The target is an agglutinin C-terminal domain-containing protein from a Poribacteria bacterium. Its site is a mostly helical surface of aromatic and charged side chains, and the binder is a 93-residue miniprotein. All structures and effects described here come from computation and interface scoring, not from experiment.

Target sequence: MPKVKYWDVWRSVRDTKQQFSNRQVQDALKASGLSKLQGLPLDNTYWGVSLETWQLILAYNGTDKKRYVKDTFDCDNFAILFAGSVADKFSINGAGIVIDYSGGHAYSALLVATENGLAFATIEPQNDQFVIKMDGMYDAEFGFIMLA

Starting binder sequence: GEDAREEIVEQFDDAAEETADPFDDIEQELSREDAREFYDVMDEAGKAMDEIEDEDVDEDEIEELRKKLLKAIDKVKNKRLRRMFLRVFGKLR

A model of the two together, with the target as the first chain:
Amino acid sequence: MPKVKYWDVWRSVRDTKQQFSNRQVQDALKASGLSKLQGLPLDNTYWGVSLETWQLILAYNGTDKKRYVKDTFDCDNFAILFAGSVADKFSINGAGIVIDYSGGHAYSALLVATENGLAFATIEPQNDQFVIKMDGMYDAEFGFIMLA
Amino acid sequence: GEDAREEIVEQFDDAAEETADPFDDIEQELSREDAREFYDVMDEAGKAMDEIEDEDVDEDEIEELRKKLLKAIDKVKNKRLRRMFLRVFGKLR
Repeated sequence: MPKVKYWDVWRSVRDTKQQFSNRQVQDALKASGLSKLQGLPLDNTYWGVSLETWQLILAYNGTDKKRYVKDTFDCDNFAILFAGSVADKFSINGAGIVIDYSGGHAYSALLVATENGLAFATIEPQNDQFVIKMDGMYDAEFGFIMLA
Repeated sequence: GEDAREEIVEQFDDAAEETADPFDDIEQELSREDAREFYDVMDEAGKAMDEIEDEDVDEDEIEELRKKLLKAIDKVKNKRLRRMFLRVFGKLR
């Protein structure tokens, strides 16, 4: 299969991005599996994209190819790098960082623009897998979320 | 060969990224028509990349696609956008 091009992702972002208010983000966070985490969105306006666009972003980004290296490149570094890359390359602030103290892990929270409004999706950036069940490393019972 | 086509597509894609980065910073300041001109050029770049990836395209056809893109850039009315595109895409081989 052809490699995902920057242009493919950029076009998908252009076509699916939607603007959400700070209040809409807070409401979506409350309705999500991340509702117990501390942290409030810092900006007045946030951009989400469709789930399909997030899948393209993940395929393009390449951070899933970096090996996890204890002490030099670990789970919080992957989440930070991913959020920064998305902001840098596609100018959307819809990738958040979760520090899950109760689960002992860090990962990404994504603002997904759906036909029914704004939703959160949780992604393990090391392998680009959506987290379906919020338990174990992803229990999100105590920790922080950063949405810049 | 296939490696040569992939390298050319990567050059186009890198150029698209190089122009998209500064455009994203100023998009909200542009008129709708100026933003549409930007998107039209990016669509032409995307079409060129898609056609170059087609195994039926030879070097002469690739050169025609490059010329077609540069011609679309020349039609951009906004001088700032046109200069940006020429600076970036004019470097392609």

The target's helices present Y6, W7, W10 and Y60 among the charged D8, R11, R14, R67, D88 and K89, while loops add K3, K5 and S91. The binder meets them with its first two helices. Every replacement is in the binder, and each mutant is compared with the parent, the best design up to that point.

The D21K mutant scores above the starting design. In helix 1, D21 lies close to the like charge of target D88, whereas lysine packs against that residue and forms a salt bridge. Turning repulsion into attraction probably explains the gain, although salt bridges to the target's arginines also rearrange. This mutant becomes the parent.

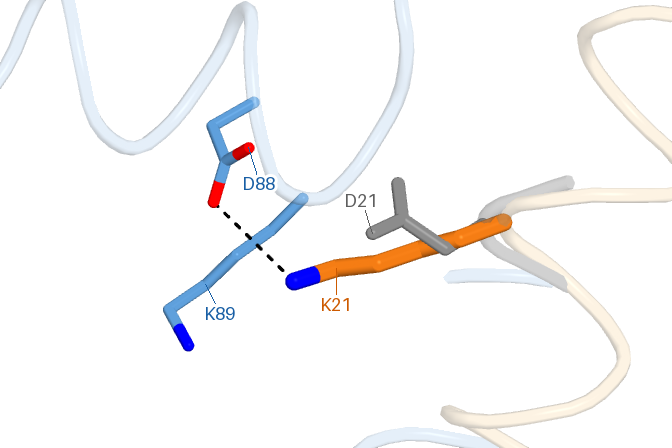
D21K beside target D88 and K89, with the old side chain gray, the new one orange and target residues blue. Only one of the repeated predictions is pictured each time, with dashes for its possible hydrogen bonds; only those that persist from model to model count as bonds in the text.

E17F, one turn away, is inferior by the score. Phenylalanine keeps the packing on target Y6 and rests against K89, but gives up the glutamate's salt bridge to that lysine. In this pose the exchange apparently does not pay.

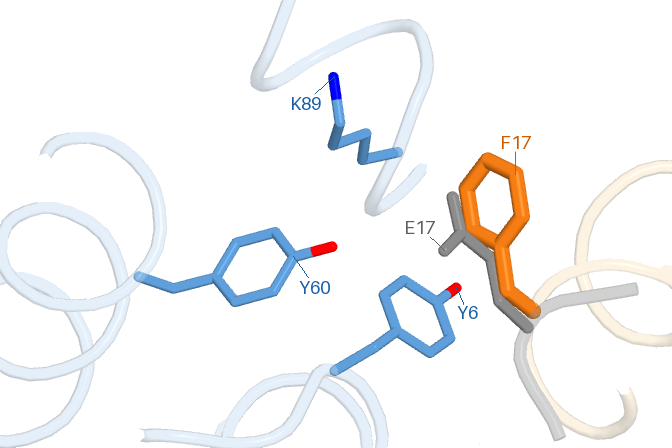
E17F with target Y6, Y60 and K89.

F23M/Y39F/M42K/M49Y scores far below the parent. The first three original residues all pack on target W10, and M49 lies against K5 and W7. The mutant has no reliable docked arrangement, so the cause is uncertain, though a lysine may be poorly tolerated in this aromatic cluster.

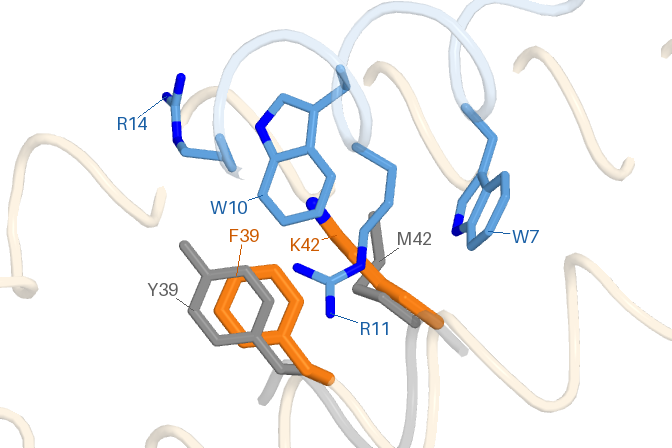
M42K and Y39F, overlaid on the parent's pose, with target W7, W10, R11 and R14.

By the score, D24E/F38W/M49Q/D50N is inferior. E24 keeps the hydrogen bonds to target W10 and S91 but lacks the salt bridge to R14, and W38 reaches both target tryptophans. Q49 loses touch with W7, while N50 reduces a salt bridge with K5 to a hydrogen bond. The losses may outweigh the extra aromatic packing, but no single replacement can be blamed.

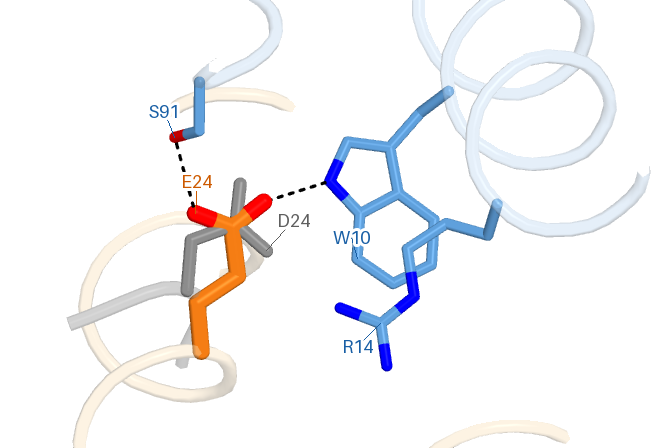
D24E with target W10, R14 and S91.

The conservative M42L, in helix 2, falls far below the parent. Leucine packs on target W7 and W10, but the backbone hydrogen bond between position 42 and W7 disappears. The contacts hardly explain so large a drop; perhaps a flexible, unbranched chain fits best beside the indole rings.

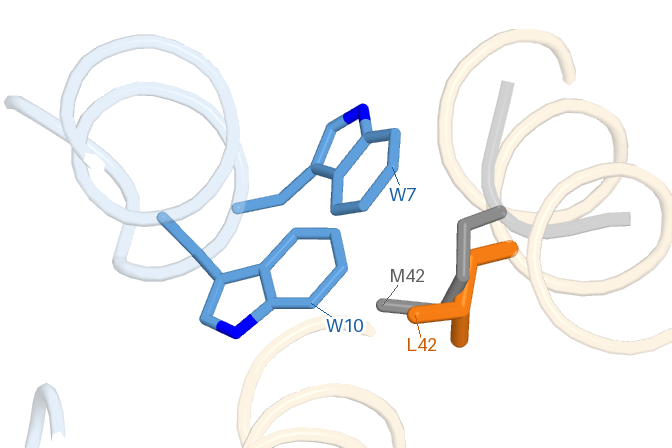
M42L with target W7 and W10.

E17R/A20V/M42A/E53F is far inferior, and its pose shifts. R17 puts a positive charge next to target K89, A42 touches W7 but no longer W10, and F53 trades a salt bridge with K5 for packing on the target's first three residues. V20 keeps alanine's contacts. Repulsion and lost packing plausibly both contribute.

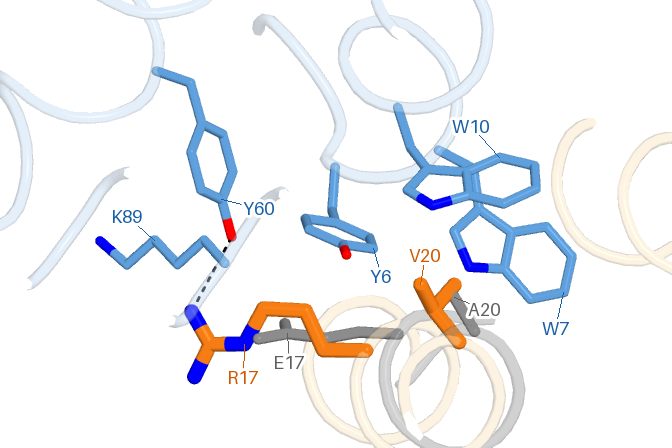
E17R and A20V with target Y6, W7, W10, Y60 and K89.

For D13E/F23R/F38Y/Y39E, the score lies far below the parent's, and no pose can be trusted. In the parent, D13 hydrogen-bonds to the target backbone at Y6 and W7, and the three aromatic residues pack on W10. Making two of them charged probably spoils that nonpolar cover.

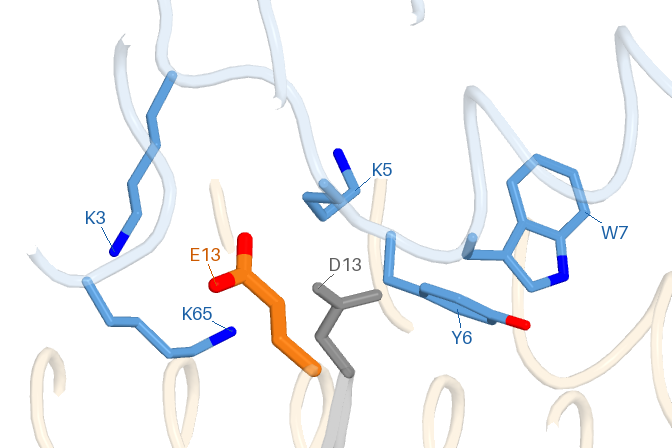
D13E, overlaid on the parent's pose, with target K3, K5, Y6, W7 and K65.

E17F/D24E/G46N/E53D is superior by the score and becomes the parent. G46 only grazes target W7, whereas asparagine packs on K5 and W7 and hydrogen-bonds to D8. F17 spreads over Y6, D88 and K89, and E24 packs on W10 while keeping the hydrogen bonds to W10 and S91. The shorter D53 gives up the salt bridge to K5.

The pose also shifts: binder D13 gains a hydrogen bond to target Y60, K21 exchanges its salt bridge for a hydrogen bond to the D88 backbone, and F38 moves from W10 to W7. Filling the space at position 46 is an attractive explanation, but no mutant isolates it. Since E17F alone scores lower, its value seems to depend on context.

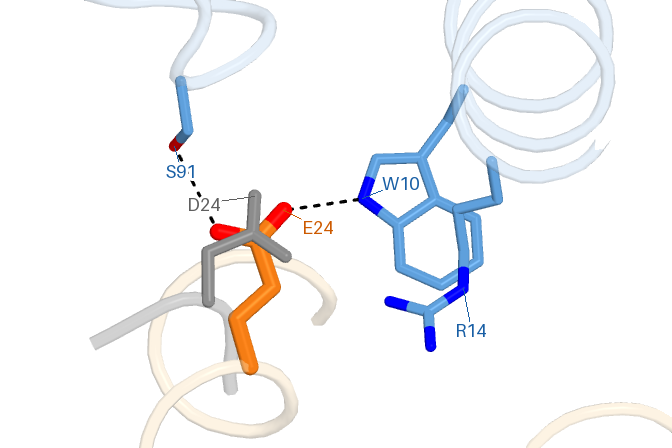
D24E with target W10, R14 and S91.

A20V scores about level with this parent and is not retained. Alanine packs on target W10, and valine reaches Y6 and W7 as well. There appears to be room for a slightly larger side chain, but little reward.

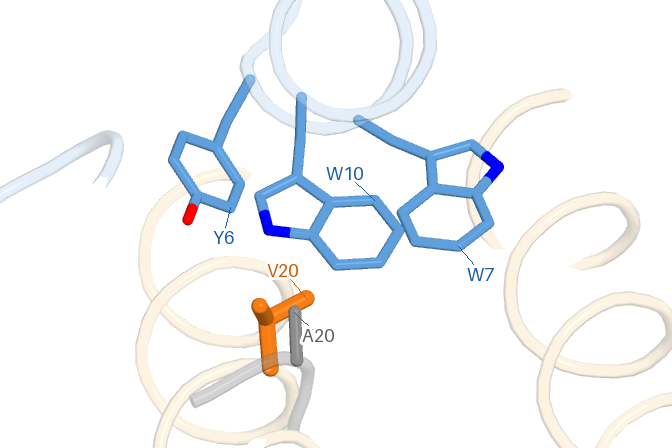
A20V with target Y6, W7 and W10.

E10D likewise leaves the score essentially unchanged, so the parent stands. The binder's glutamate only brushes target R67, while aspartate forms a salt bridge with K3. An ion pair at the rim, presumably exposed to water, may be worth little.

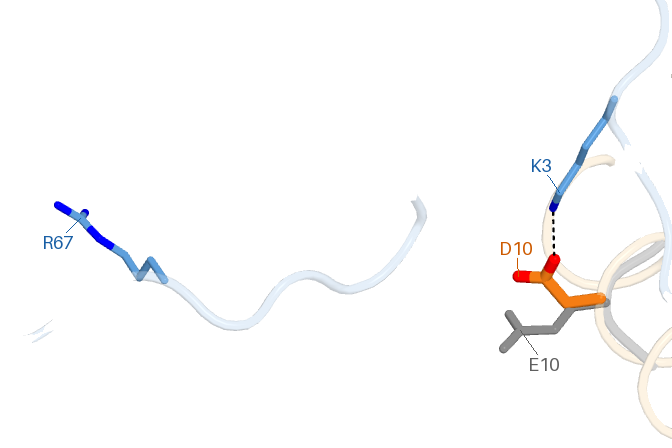
E10D with target K3 and R67.

The E10D/F17L/F23L/E24D mutant is far inferior. D10 again pairs with target K3 and L23 still packs on W10, but L17 no longer reaches D88, and D24 loses the hydrogen bonds to W10 and S91. Aspartate makes those bonds in the earlier pose, so the shifted one may require glutamate's length.

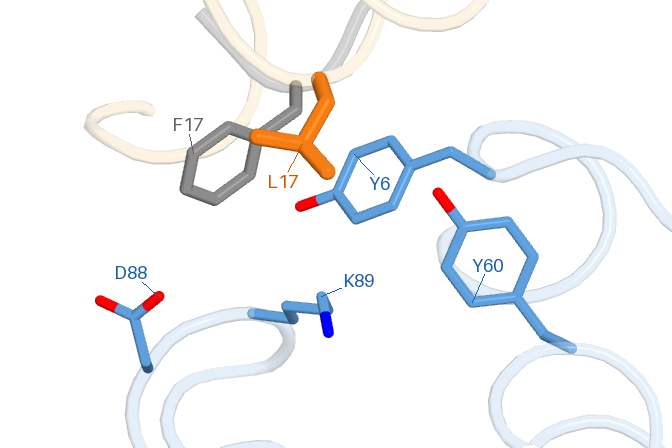
F17L with target Y6, Y60, D88 and K89.

M42T scores below the parent. Threonine still packs on target W7 and adds a hydrogen bond to R11, but binder Y39 and D43 lose contacts with W7, and E24 loses its bond to S91. The short, branched residue seems to unsettle its neighbours.

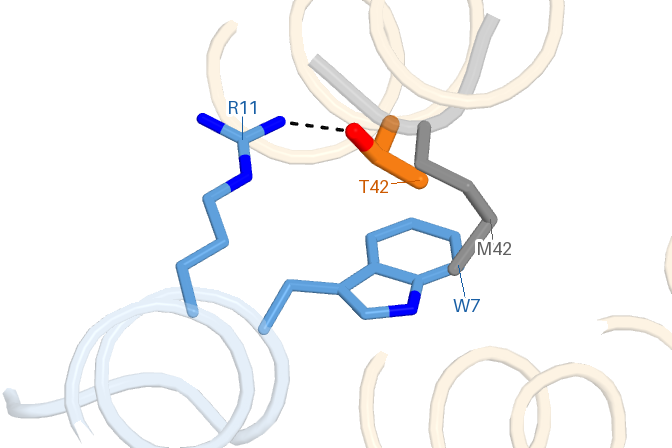
M42T with target W7 and R11.

With F17W/A20V/E27I/Y39F the score drops far below the parent's, and the docking is uncertain. The replacements remove the groups through which E27 forms a salt bridge and Y39 a hydrogen bond to target R14, and enlarge the ring beside Y6. As A20V is neutral alone, the other three are likelier causes.

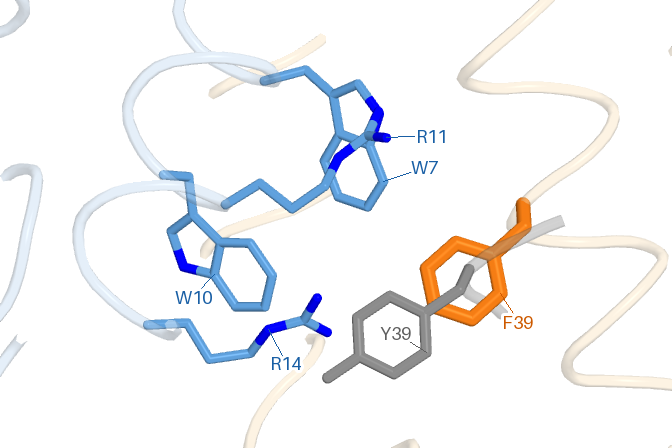
Y39F with target W7, W10, R11 and R14.

K21T/E24T/E27G/Y39S is also far inferior, with no dependable pose. The parent's four long side chains reach target D88, S91, R14 and both tryptophans. Their short successors probably cannot span those distances, and glycine may also weaken helix 1.

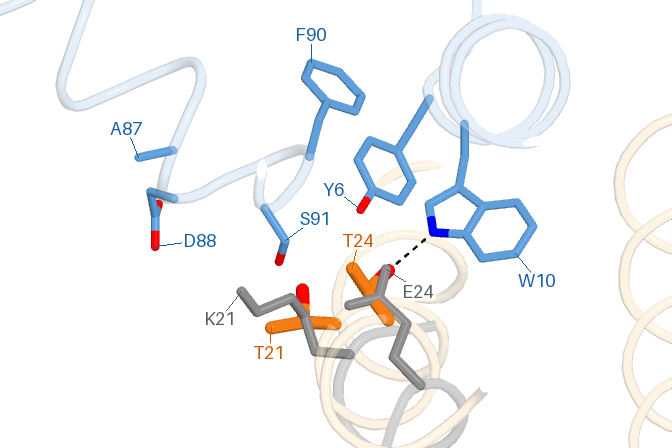
E24T and K21T with target Y6, W10, A87, D88, F90 and S91.

Y39L/M42Y/D50E/D54N scores below the parent. Y42 packs on both target tryptophans, but L39 loses tyrosine's packing on W7 and hydrogen bond to R14. E50 sits near the like charge of D8, leaving binder D53 to pair with K5. Position 54 makes no lasting contact in either form, so the loss more likely arises from the others.

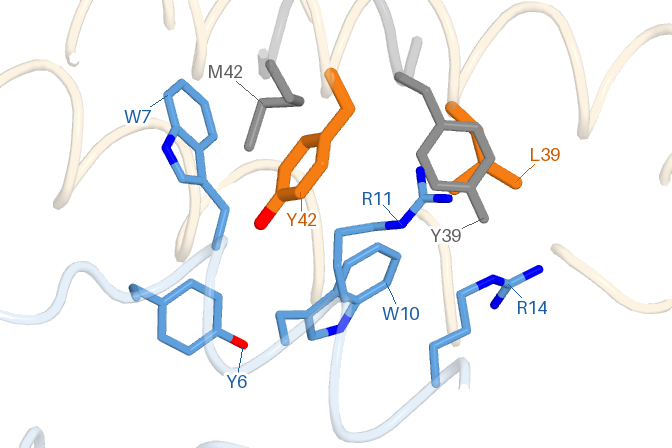
Y39L and M42Y with target Y6, W7, W10, R11 and R14.

By the score, E24L is far inferior. Leucine packs on target W10 but cannot accept the hydrogen bonds from W10 and S91, and binder A20 and F23 lose their packing on W10. This suggests that polar bonds at position 24 hold helix 1 against the tryptophan.

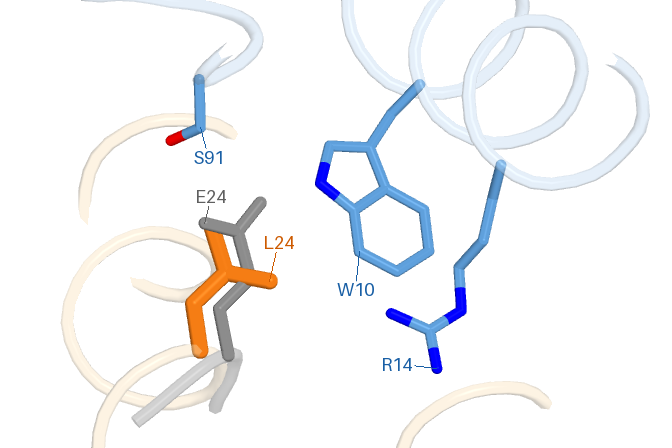
E24L with target W10, R14 and S91.

The best design overall is E17F/D21K/D24E/G46N/E53D, which scores far above the starting binder and has a confidently predicted interface.

Final binder sequence: GEDAREEIVEQFDDAAFETAKPFEDIEQELSREDAREFYDVMDEANKAMDEIDDEDVDEDEIEELRKKLLKAIDKVKNKRLRRMFLRVFGKLR

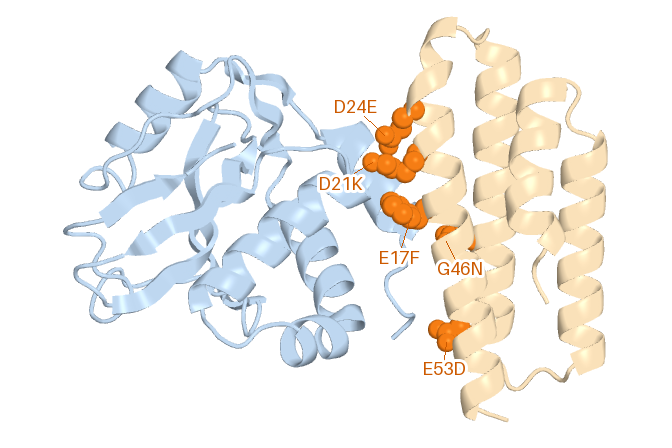
The final complex, with the target pale blue, the binder pale orange and the side chains that differ from the start as orange spheres.

The predictions favor a binder that covers target W7 and W10 with aromatic residues at 23, 38 and 39, a small residue at 20 and methionine at 42, where every mutant with a substitute scores lower. Around this core they favor polar side chains of the right reach: glutamate at 24 for target W10 and S91, lysine at 21 for D88, and E27 with the Y39 hydroxyl for R14. In the best model, binder D13 bonds to target Y6 and Y60, D43 to W7 and R11, N46 to D8 and D50 to K5, while F17 suits the Y6 patch in the company of the other replacements. The predictions argue against like charges beside target D8, D88 or K89, charged residues in the aromatic core, and a nonpolar residue at binder position 24.